# Side-chain substitutions in a minibinder for ribosomal protein uL22

The target was large ribosomal subunit protein uL22 from a Planctomycetota bacterium.

Target sequence: MEFRASHRYARMAVRKARRVIDQVRGKTVNQALDTLDNDRHRAARSIAKVLRSAVANALQNPGVRPNRLVVSEAYCNEGPVLQKRMRFRPSSMGRALPFRRRTCHIHIKIQDPELRDAASPVEPVESATTPETNDS

Starting binder sequence: DEDDPDDEESRLELRNMSDEELLLELKLTIAAMKLREKSSKMFNEIEEKLDKKDPEIKDEVFKERSELSEILRPYASIWYKYILEEIKRRENQ

Predicted starting complex, target first:
Amino acid sequence: MEFRASHRYARMAVRKARRVIDQVRGKTVNQALDTLDNDRHRAARSIAKVLRSAVANALQNPGVRPNRLVVSEAYCNEGPVLQKRMRFRPSSMGRALPFRRRTCHIHIKIQDPELRDAASPVEPVESATTPETNDS
Amino acid sequence: DEDDPDDEESRLELRNMSDEELLLELKLTIAAMKLREKSSKMFNEIEEKLDKKDPEIKDEVFKERSELSEILRPYASIWYKYILEEIKRRENQ
């Protein structure tokens, strides 16, 4: 069972976000949040918020346990470069001076491996194929 | 690594502190790092026990863990590193 969250147009360069988010891939949610909380960079704060959103989605399911959740996917894509004209200051002699602000898109997917890994023999063997096809 | 604008801003913030402010920041950071480690162990133990408890309690515990994490964020181990670097810089003066 997989749960996801994303944050589009995060106001940070994708390179900075990747340095942080690469540290959390494959860890449990609690390990990942411990790592992110030990990092005061703005990227870690944003990524932690996205991860907490995914966990909140997961915890709405009664069978999900937070201590088993694992970060299965975590990546950042480069977003558009935002340009903001300084129109409020026309002292640039009648021309706007554009400046660039880099953005990225943060994507996190978490899963409960116990729910995904067919936790017991209750799964498909009994229901679909075994009792009928094995008429031996 | 130190070329990151967020890192440069952090170093400038520390450089503008008085010696007394820097010492206080060091003490707070050490205390926060110890608290973070102890609280993480405590929450891990609580969550293991909650496997047999009501799902609503699991939500509340995770929420409390998250709130503590946000409180401690300013005092990360990278901040400790920058504080030590600034102390060494002042001692070489």
């Amino acid at each position: 069972m997989e749960f996801r969250a994303s944050h589009r147009y995060a106001r940070m360069a994708v390179r900075k976000a990747r340095r942080v988010i690469d540290q959390v891939r494959g860890k449990t949610v609690n390990q990942a949040l411990d790592t992110l909380d030990n990092d005061r960079h703005r990227a870690a704060r944003s990524i932690a918020k996205v991860l907490r959103s995914a966990v909140a989605n997961a915890l709405q399911n009664p069978g999900v346990r937070p201590n088993r959740l694992v970060v299965s996917e975590a990546y950042c894509n480069e977003g558009p470069v935002l340009q903001k004209r300084m129109r409020f200051r026309p002292s640039s002699m009648g021309r706007a001076l554009p400046f660039r602000r880099r953005t990225c898109h943060i994507h996190i997917k978490i899963q409960d491996p116990e729910l995904r890994d067919a936790a017991s023999p209750v799964e498909p063997v009994e229901s679909a194929t075994t009792p009928e096809t094995n008429d031996s | 690594d130190e070329d990151d604008p967020d890192d440069e801003e952090s170093r400038l913030e520390l450089r503008n502190m008085s010696d007394e402010e820097l010492l206080l920041e060091l003490k707070l950071t050490i205390a926060a790092m110890k608290l973070r480690e102890k609280s993480s162990k405590m929450f891990n133990e609580i969550e293991e026990k909650l496997d047999k408890k009501d799902p609503e309690i699991k939500d509340e515990v995770f929420k409390e863990r998250s709130e503590l994490s946000e409180i401690l964020r300013p005092y990360a181990s990278i901040w400790y590193k920058y504080i030590l670097e600034e102390i060494k810089r002042r001692e070489n003066q």

All structures and outcomes described here were predicted by computation, and none was measured experimentally.

## The binder's third helix

The first candidate carried R65Y. According to the prediction, it bound the target less well than the starting design, which remained the running best. Neither design could be placed reliably on the target, so no contact explained why tyrosine fared worse than arginine.

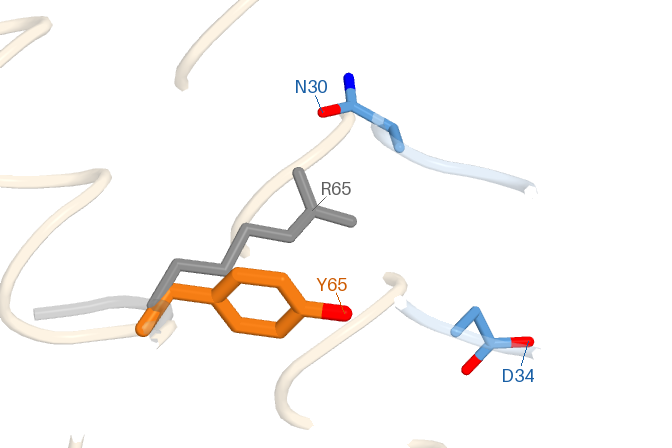
R65Y near target Asn30 and Asp34, with the old side chain in gray, the new one in orange and target residues in blue. Dashes in these pictures mark polar contacts in a single prediction; the description keeps to bonds found in a majority of the models.

The D59M candidate probably bound far more strongly, as modelled. The binder now took up a well-defined position, with its Met59 resting against Ala56 and Leu59 on a target helix. A carboxylate is costly to bury beside such nonpolar residues, so removing the aspartate may have mattered as much as adding the methionine. D59M was carried forward.

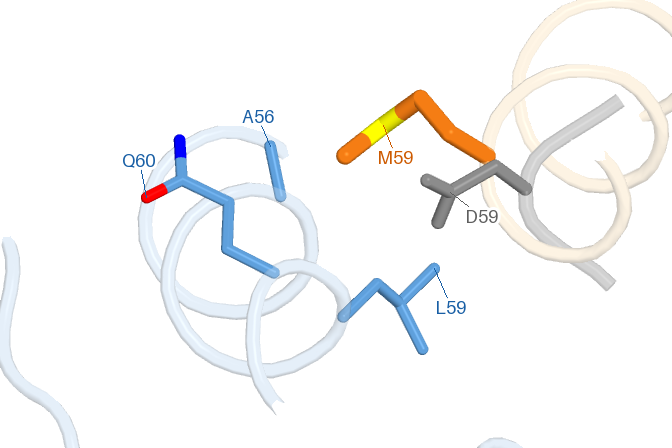
D59M beside target Ala56, Leu59 and Gln60.

When E70D was examined, predicted binding was diminished. Binder Glu70 had formed salt bridges with target Arg45 and Arg52, despite lying near the negatively charged target Asp37. Aspartate made no lasting contact, and hydrogen bonds from binder Asp4 to target His41 and from binder Arg73 to the target Asp39 backbone also disappeared. The shorter side chain apparently could not carry its charge far enough, and Glu70 was kept.

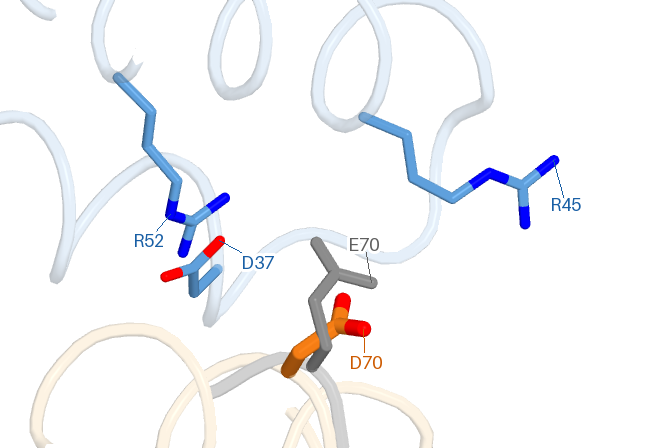
E70D with target Asp37, Arg45 and Arg52.

For R73Y, the computed verdict was a less stable complex. Binder Arg73 had formed a salt bridge with target Asp37 and hydrogen bonds to the backbone of target Leu36 and Asp39. Tyrosine instead lay against target Arg40 and Arg45 and bonded to the Arg40 backbone, while binder Glu13 gained a salt bridge to Arg40. These contacts seemed a poor exchange for the arginine's network, even though they relieved its closeness to positive target Arg45 and Arg52. Arg73 stayed.

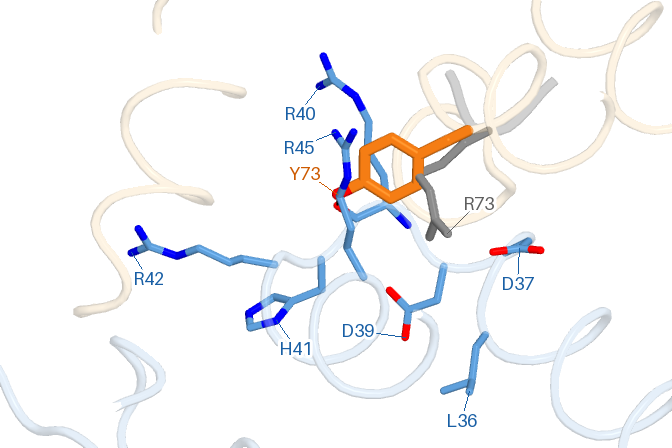
R73Y among target Leu36, Asp37, Asp39, Arg40 and Arg45.

S66W lowered predicted binding. The small binder Ser66 had touched and hydrogen-bonded to target Arg52. Tryptophan reached target Leu33, Arg52 and Val55, but the hydrogen bond vanished and the binder shifted, separating its Glu70 from target Arg45 and its Phe62 from target Arg52. The ring was probably too bulky to fit without disturbing its neighbors, and serine was retained.

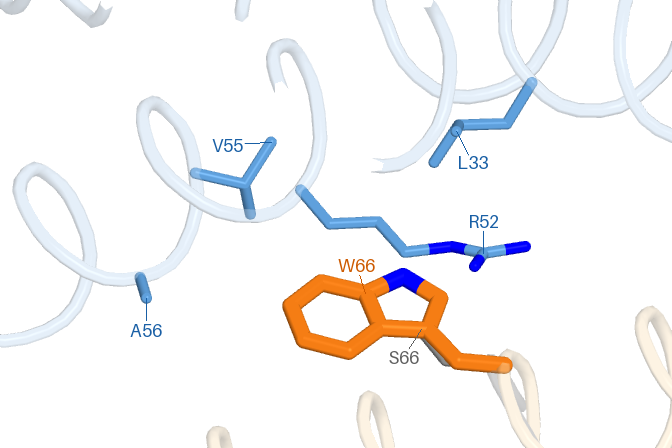
S66W with target Leu33, Arg52, Val55 and Ala56.

F62M was strongly unfavorable for predicted binding. Binder Phe62 had spanned target Leu33, Arg52, Val55 and Leu59, whereas methionine reached only Val55. Peripheral contacts also rearranged, with binder Glu47 losing target Asn30 and Pro66. A broad, rigid ring appeared to cover this largely nonpolar patch better than a slender, flexible chain, and the running best was unchanged.

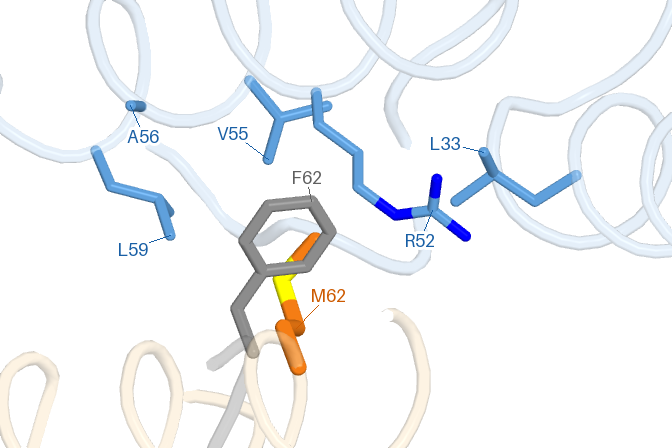
F62M facing target Leu33, Arg52, Val55 and Leu59.

## The third helix and its flanking loops

The next candidate combined M59A in the third helix with A76S in the following loop. The prediction had it binding far worse than the running best, and both substitutions were dropped. Binder Ala59 only grazed target Leu59, giving up methionine's packing against that residue and Ala56. Binder Ser76 lay against target Asn38, as alanine had. The lost packing was the visible difference, but an added hydroxyl could also have been costly, and the paired change could not separate the two.

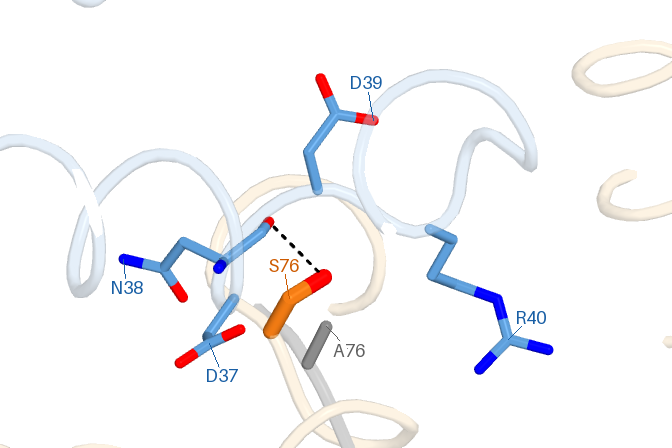
A76S near target Asp37, Asn38, Asp39 and Arg40.

The K52E candidate, altered in the loop before the third helix, was expected to bind more strongly. Binder Lys52 had made no persistent contact. Glutamate formed a salt bridge with target Arg65, replacing one from binder Asp51, and its backbone hydrogen-bonded to that of target Gly63. Reversing the charge likely let the binder loop settle against this arginine-bearing target loop. K52E joined the running best.

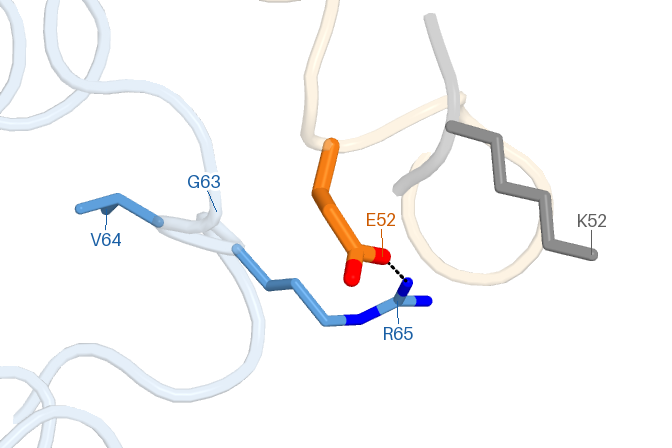
K52E with target Gly63, Val64 and Arg65, the earlier binder superimposed on the new pose.

R73W was then examined together with S77N, at the start of the fourth helix, and modelled binding was diminished. Binder Trp73 kept the hydrogen bond to the target Asp39 backbone but lost the links to target Leu36 and Asp37. Binder Asn77 still hydrogen-bonded to target Asn38, though no longer through its backbone, and binder Glu70 lost its salt bridge to target Arg52. By analogy with R73Y, removing the arginine was a plausible cause, although S77N may have contributed. Neither was kept.

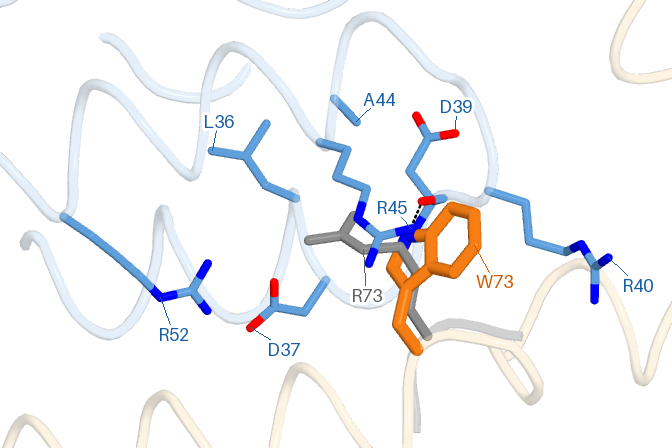
R73W among target Leu36, Asp37, Asp39, Arg40 and Arg45.

For R73N with P74Q, the computed verdict was a large destabilization of the complex. Binder Asn73 only brushed target Asp37, Asp39 and Arg45, and Gln74 lost the backbone hydrogen bond that proline had made to target Arg40. Asparagine was presumably too short to stand in for arginine, and removing proline may have loosened the loop. Their separate effects were unresolved, and the running best stood.

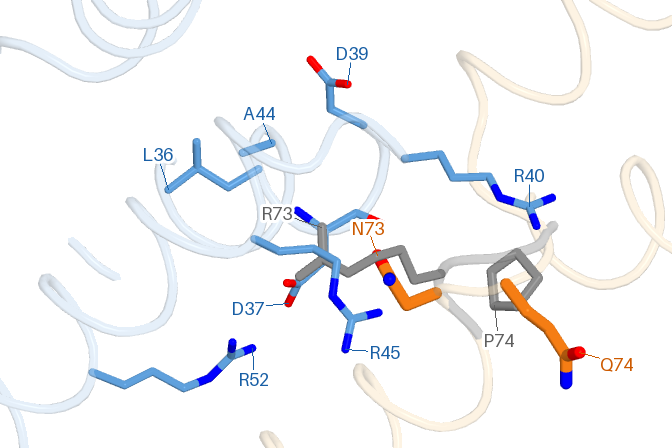
R73N and P74Q with target Asp37, Asp39, Arg40 and Arg45.

## Around the target's Asp39 to His41 loop

D6E, in the binder's first helix, raised predicted binding greatly. Binder Asp6 had scarcely reached target His41 and Arg42. Glutamate lay against them, hydrogen-bonded to the Arg42 backbone and formed salt bridges with target Lys16 and Arg42. Because the charge was unchanged, the gain most likely came from the reach of an extra methylene group, as at binder position 70. D6E was carried forward.

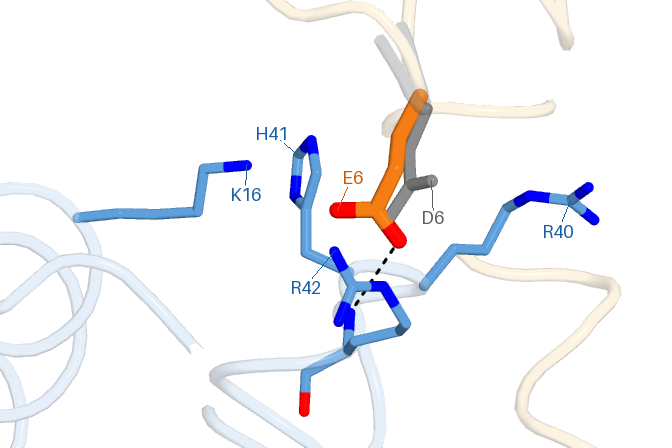
D6E with target Lys16, Arg40, His41 and Arg42.

The combination of S69A in the third helix and I78N in the fourth was favorable for predicted binding. Binder Ala69 still touched target Asp37 but gave up serine's hydrogen bond to it. Binder Ile78 had hardly met target Arg40, whereas asparagine packed against it and hydrogen-bonded to its backbone and to target Asp39 and His41. This polar network may have outweighed losses elsewhere, including the salt bridge from binder Glu70 to target Arg52. Neither substitution was tested alone, and both were kept.

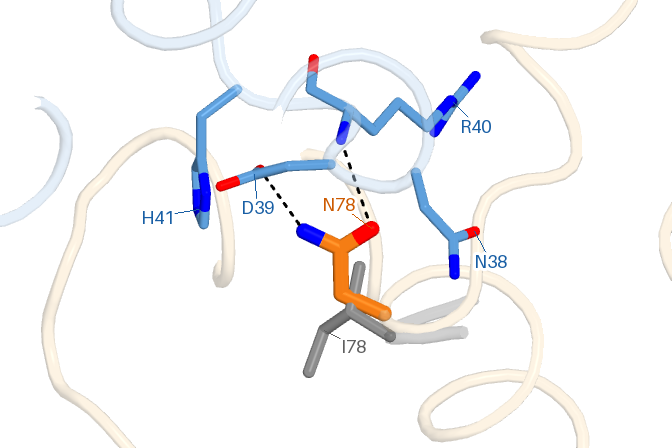
I78N beside target Asn38, Asp39, Arg40 and His41.

## The target helix bearing Val55 and Leu59

According to the prediction, the F62I candidate bound less well than the running best. Binder Phe62 had covered target Arg52, Val55 and Leu59 in this background, but isoleucine met only Leu59. Binder Glu47, Pro55 and Lys58 also lost contacts, although Met59 regained target Leu59. Together with F62M, this suggested that the site needed the size and shape of the ring as well as its hydrophobicity. Phe62 remained.

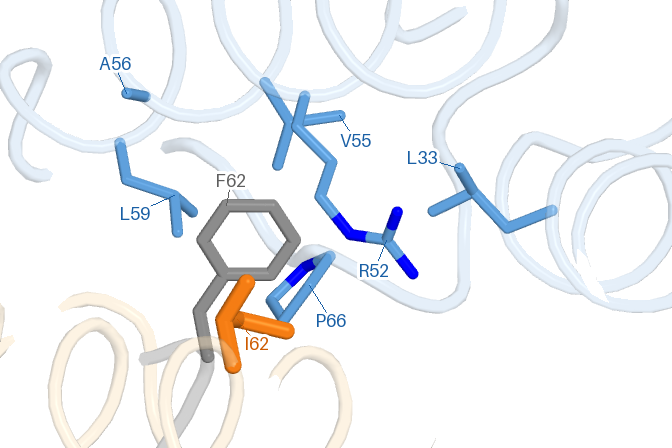
F62I facing target Arg52, Val55 and Leu59.

The candidate with M59A alone probably bound about as strongly as the running best, by the computed comparison. Alanine lost methionine's contact with target Ala56 and only skimmed target Gln60. In possible compensation, binder Lys58 bonded to the target Leu59 backbone and binder Phe62 regained target Leu33. Met59 was kept but seemed dispensable here, so the earlier decline with M59A and A76S may have reflected the serine, the pairing or the different background.

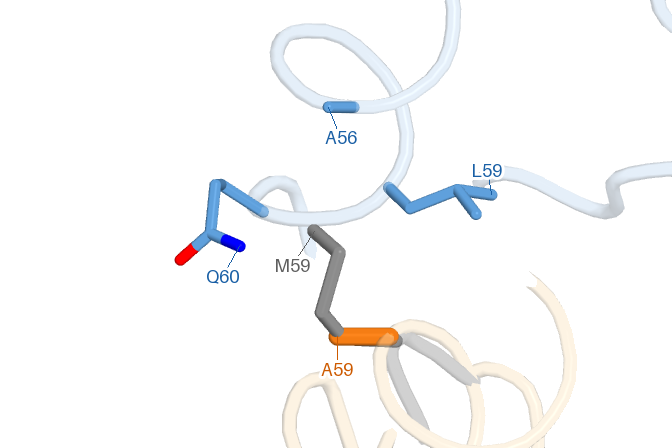
M59A beside target Ala56, Leu59 and Gln60.

## The target loops at either end of the site

When N78D was examined, predicted binding was essentially unaffected. Like asparagine, binder Asp78 hydrogen-bonded to target His41 and the Arg40 backbone, but it lost the bond to target Asp39 and placed a like charge beside it. The preserved bonds and nearby positive Arg40 may have offset that repulsion. Asn78 stayed in the running best.

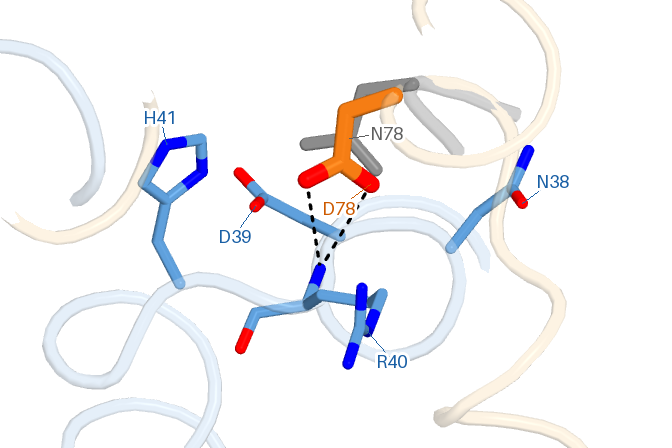
N78D with target Asn38, Asp39, Arg40 and His41.

E48A, in the binder's second helix, kept predicted binding about steady. Binder Glu48 had made only glancing contact with target Arg65 and Asn67, and alanine hydrogen-bonded to that arginine through its own backbone. The side chain therefore appeared to contribute little, and the substitution was not adopted.

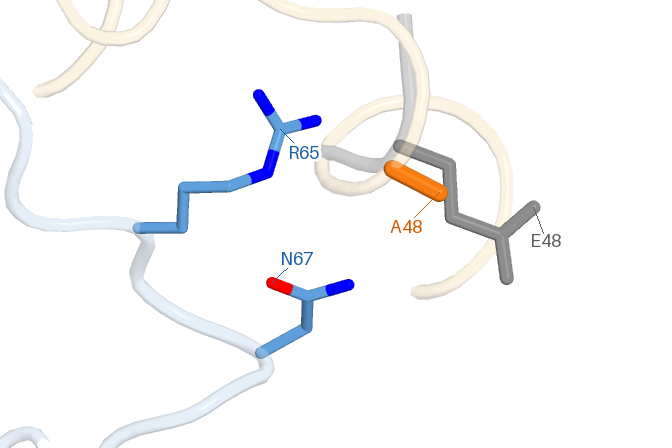
E48A near target Arg65 and Asn67.

## The interface as a whole

The best design overall carried D6E, K52E, D59M, S69A and I78N. It was predicted to bind far better than the start, with a confidently modelled interface.

Final binder sequence: DEDDPEDEESRLELRNMSDEELLLELKLTIAAMKLREKSSKMFNEIEEKLDEKDPEIKMEVFKERSELAEILRPYASNWYKYILEEIKRRENQ

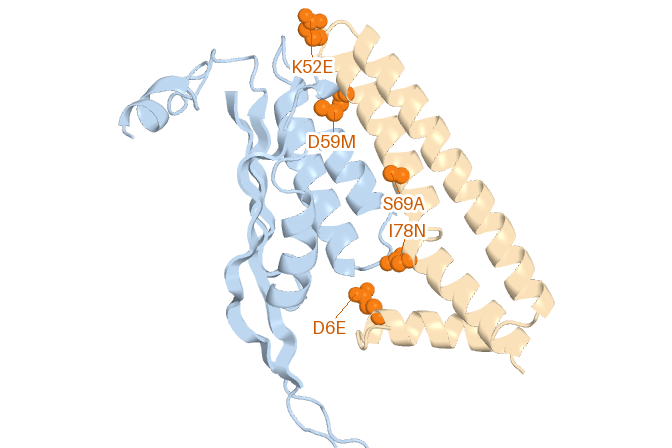
The final complex, with the target in pale blue, the binder in pale orange and side chains that differ from the start as orange spheres.

The predictions favored a binder whose third helix presented an aromatic Phe62 to the patch around target Val55 and Leu59, and an Arg73 to target Asp37 and the adjacent backbone. Between these anchors, they favored a small Ser66 against target Arg52 and a Glu70 long enough to reach target Arg45. Binder position 59 did well with an uncharged side chain: methionine or, in the final background, alanine.

Toward the edges, the predictions favored glutamates facing basic residues, with binder Glu6 at target Arg42 and binder Glu52 at target Arg65. Binder Pro74, Ala76 and Ser77 lined target Asn38 to Arg40, although none was varied alone. Asparagine and aspartate served about equally at binder position 78, and position 48 tolerated alanine.

The changes to avoid, on these predictions, were shortening binder Glu6 or Glu70, exchanging Phe62 for an aliphatic residue, replacing Arg73, crowding position 66, and placing aspartate at position 59 or lysine at position 52.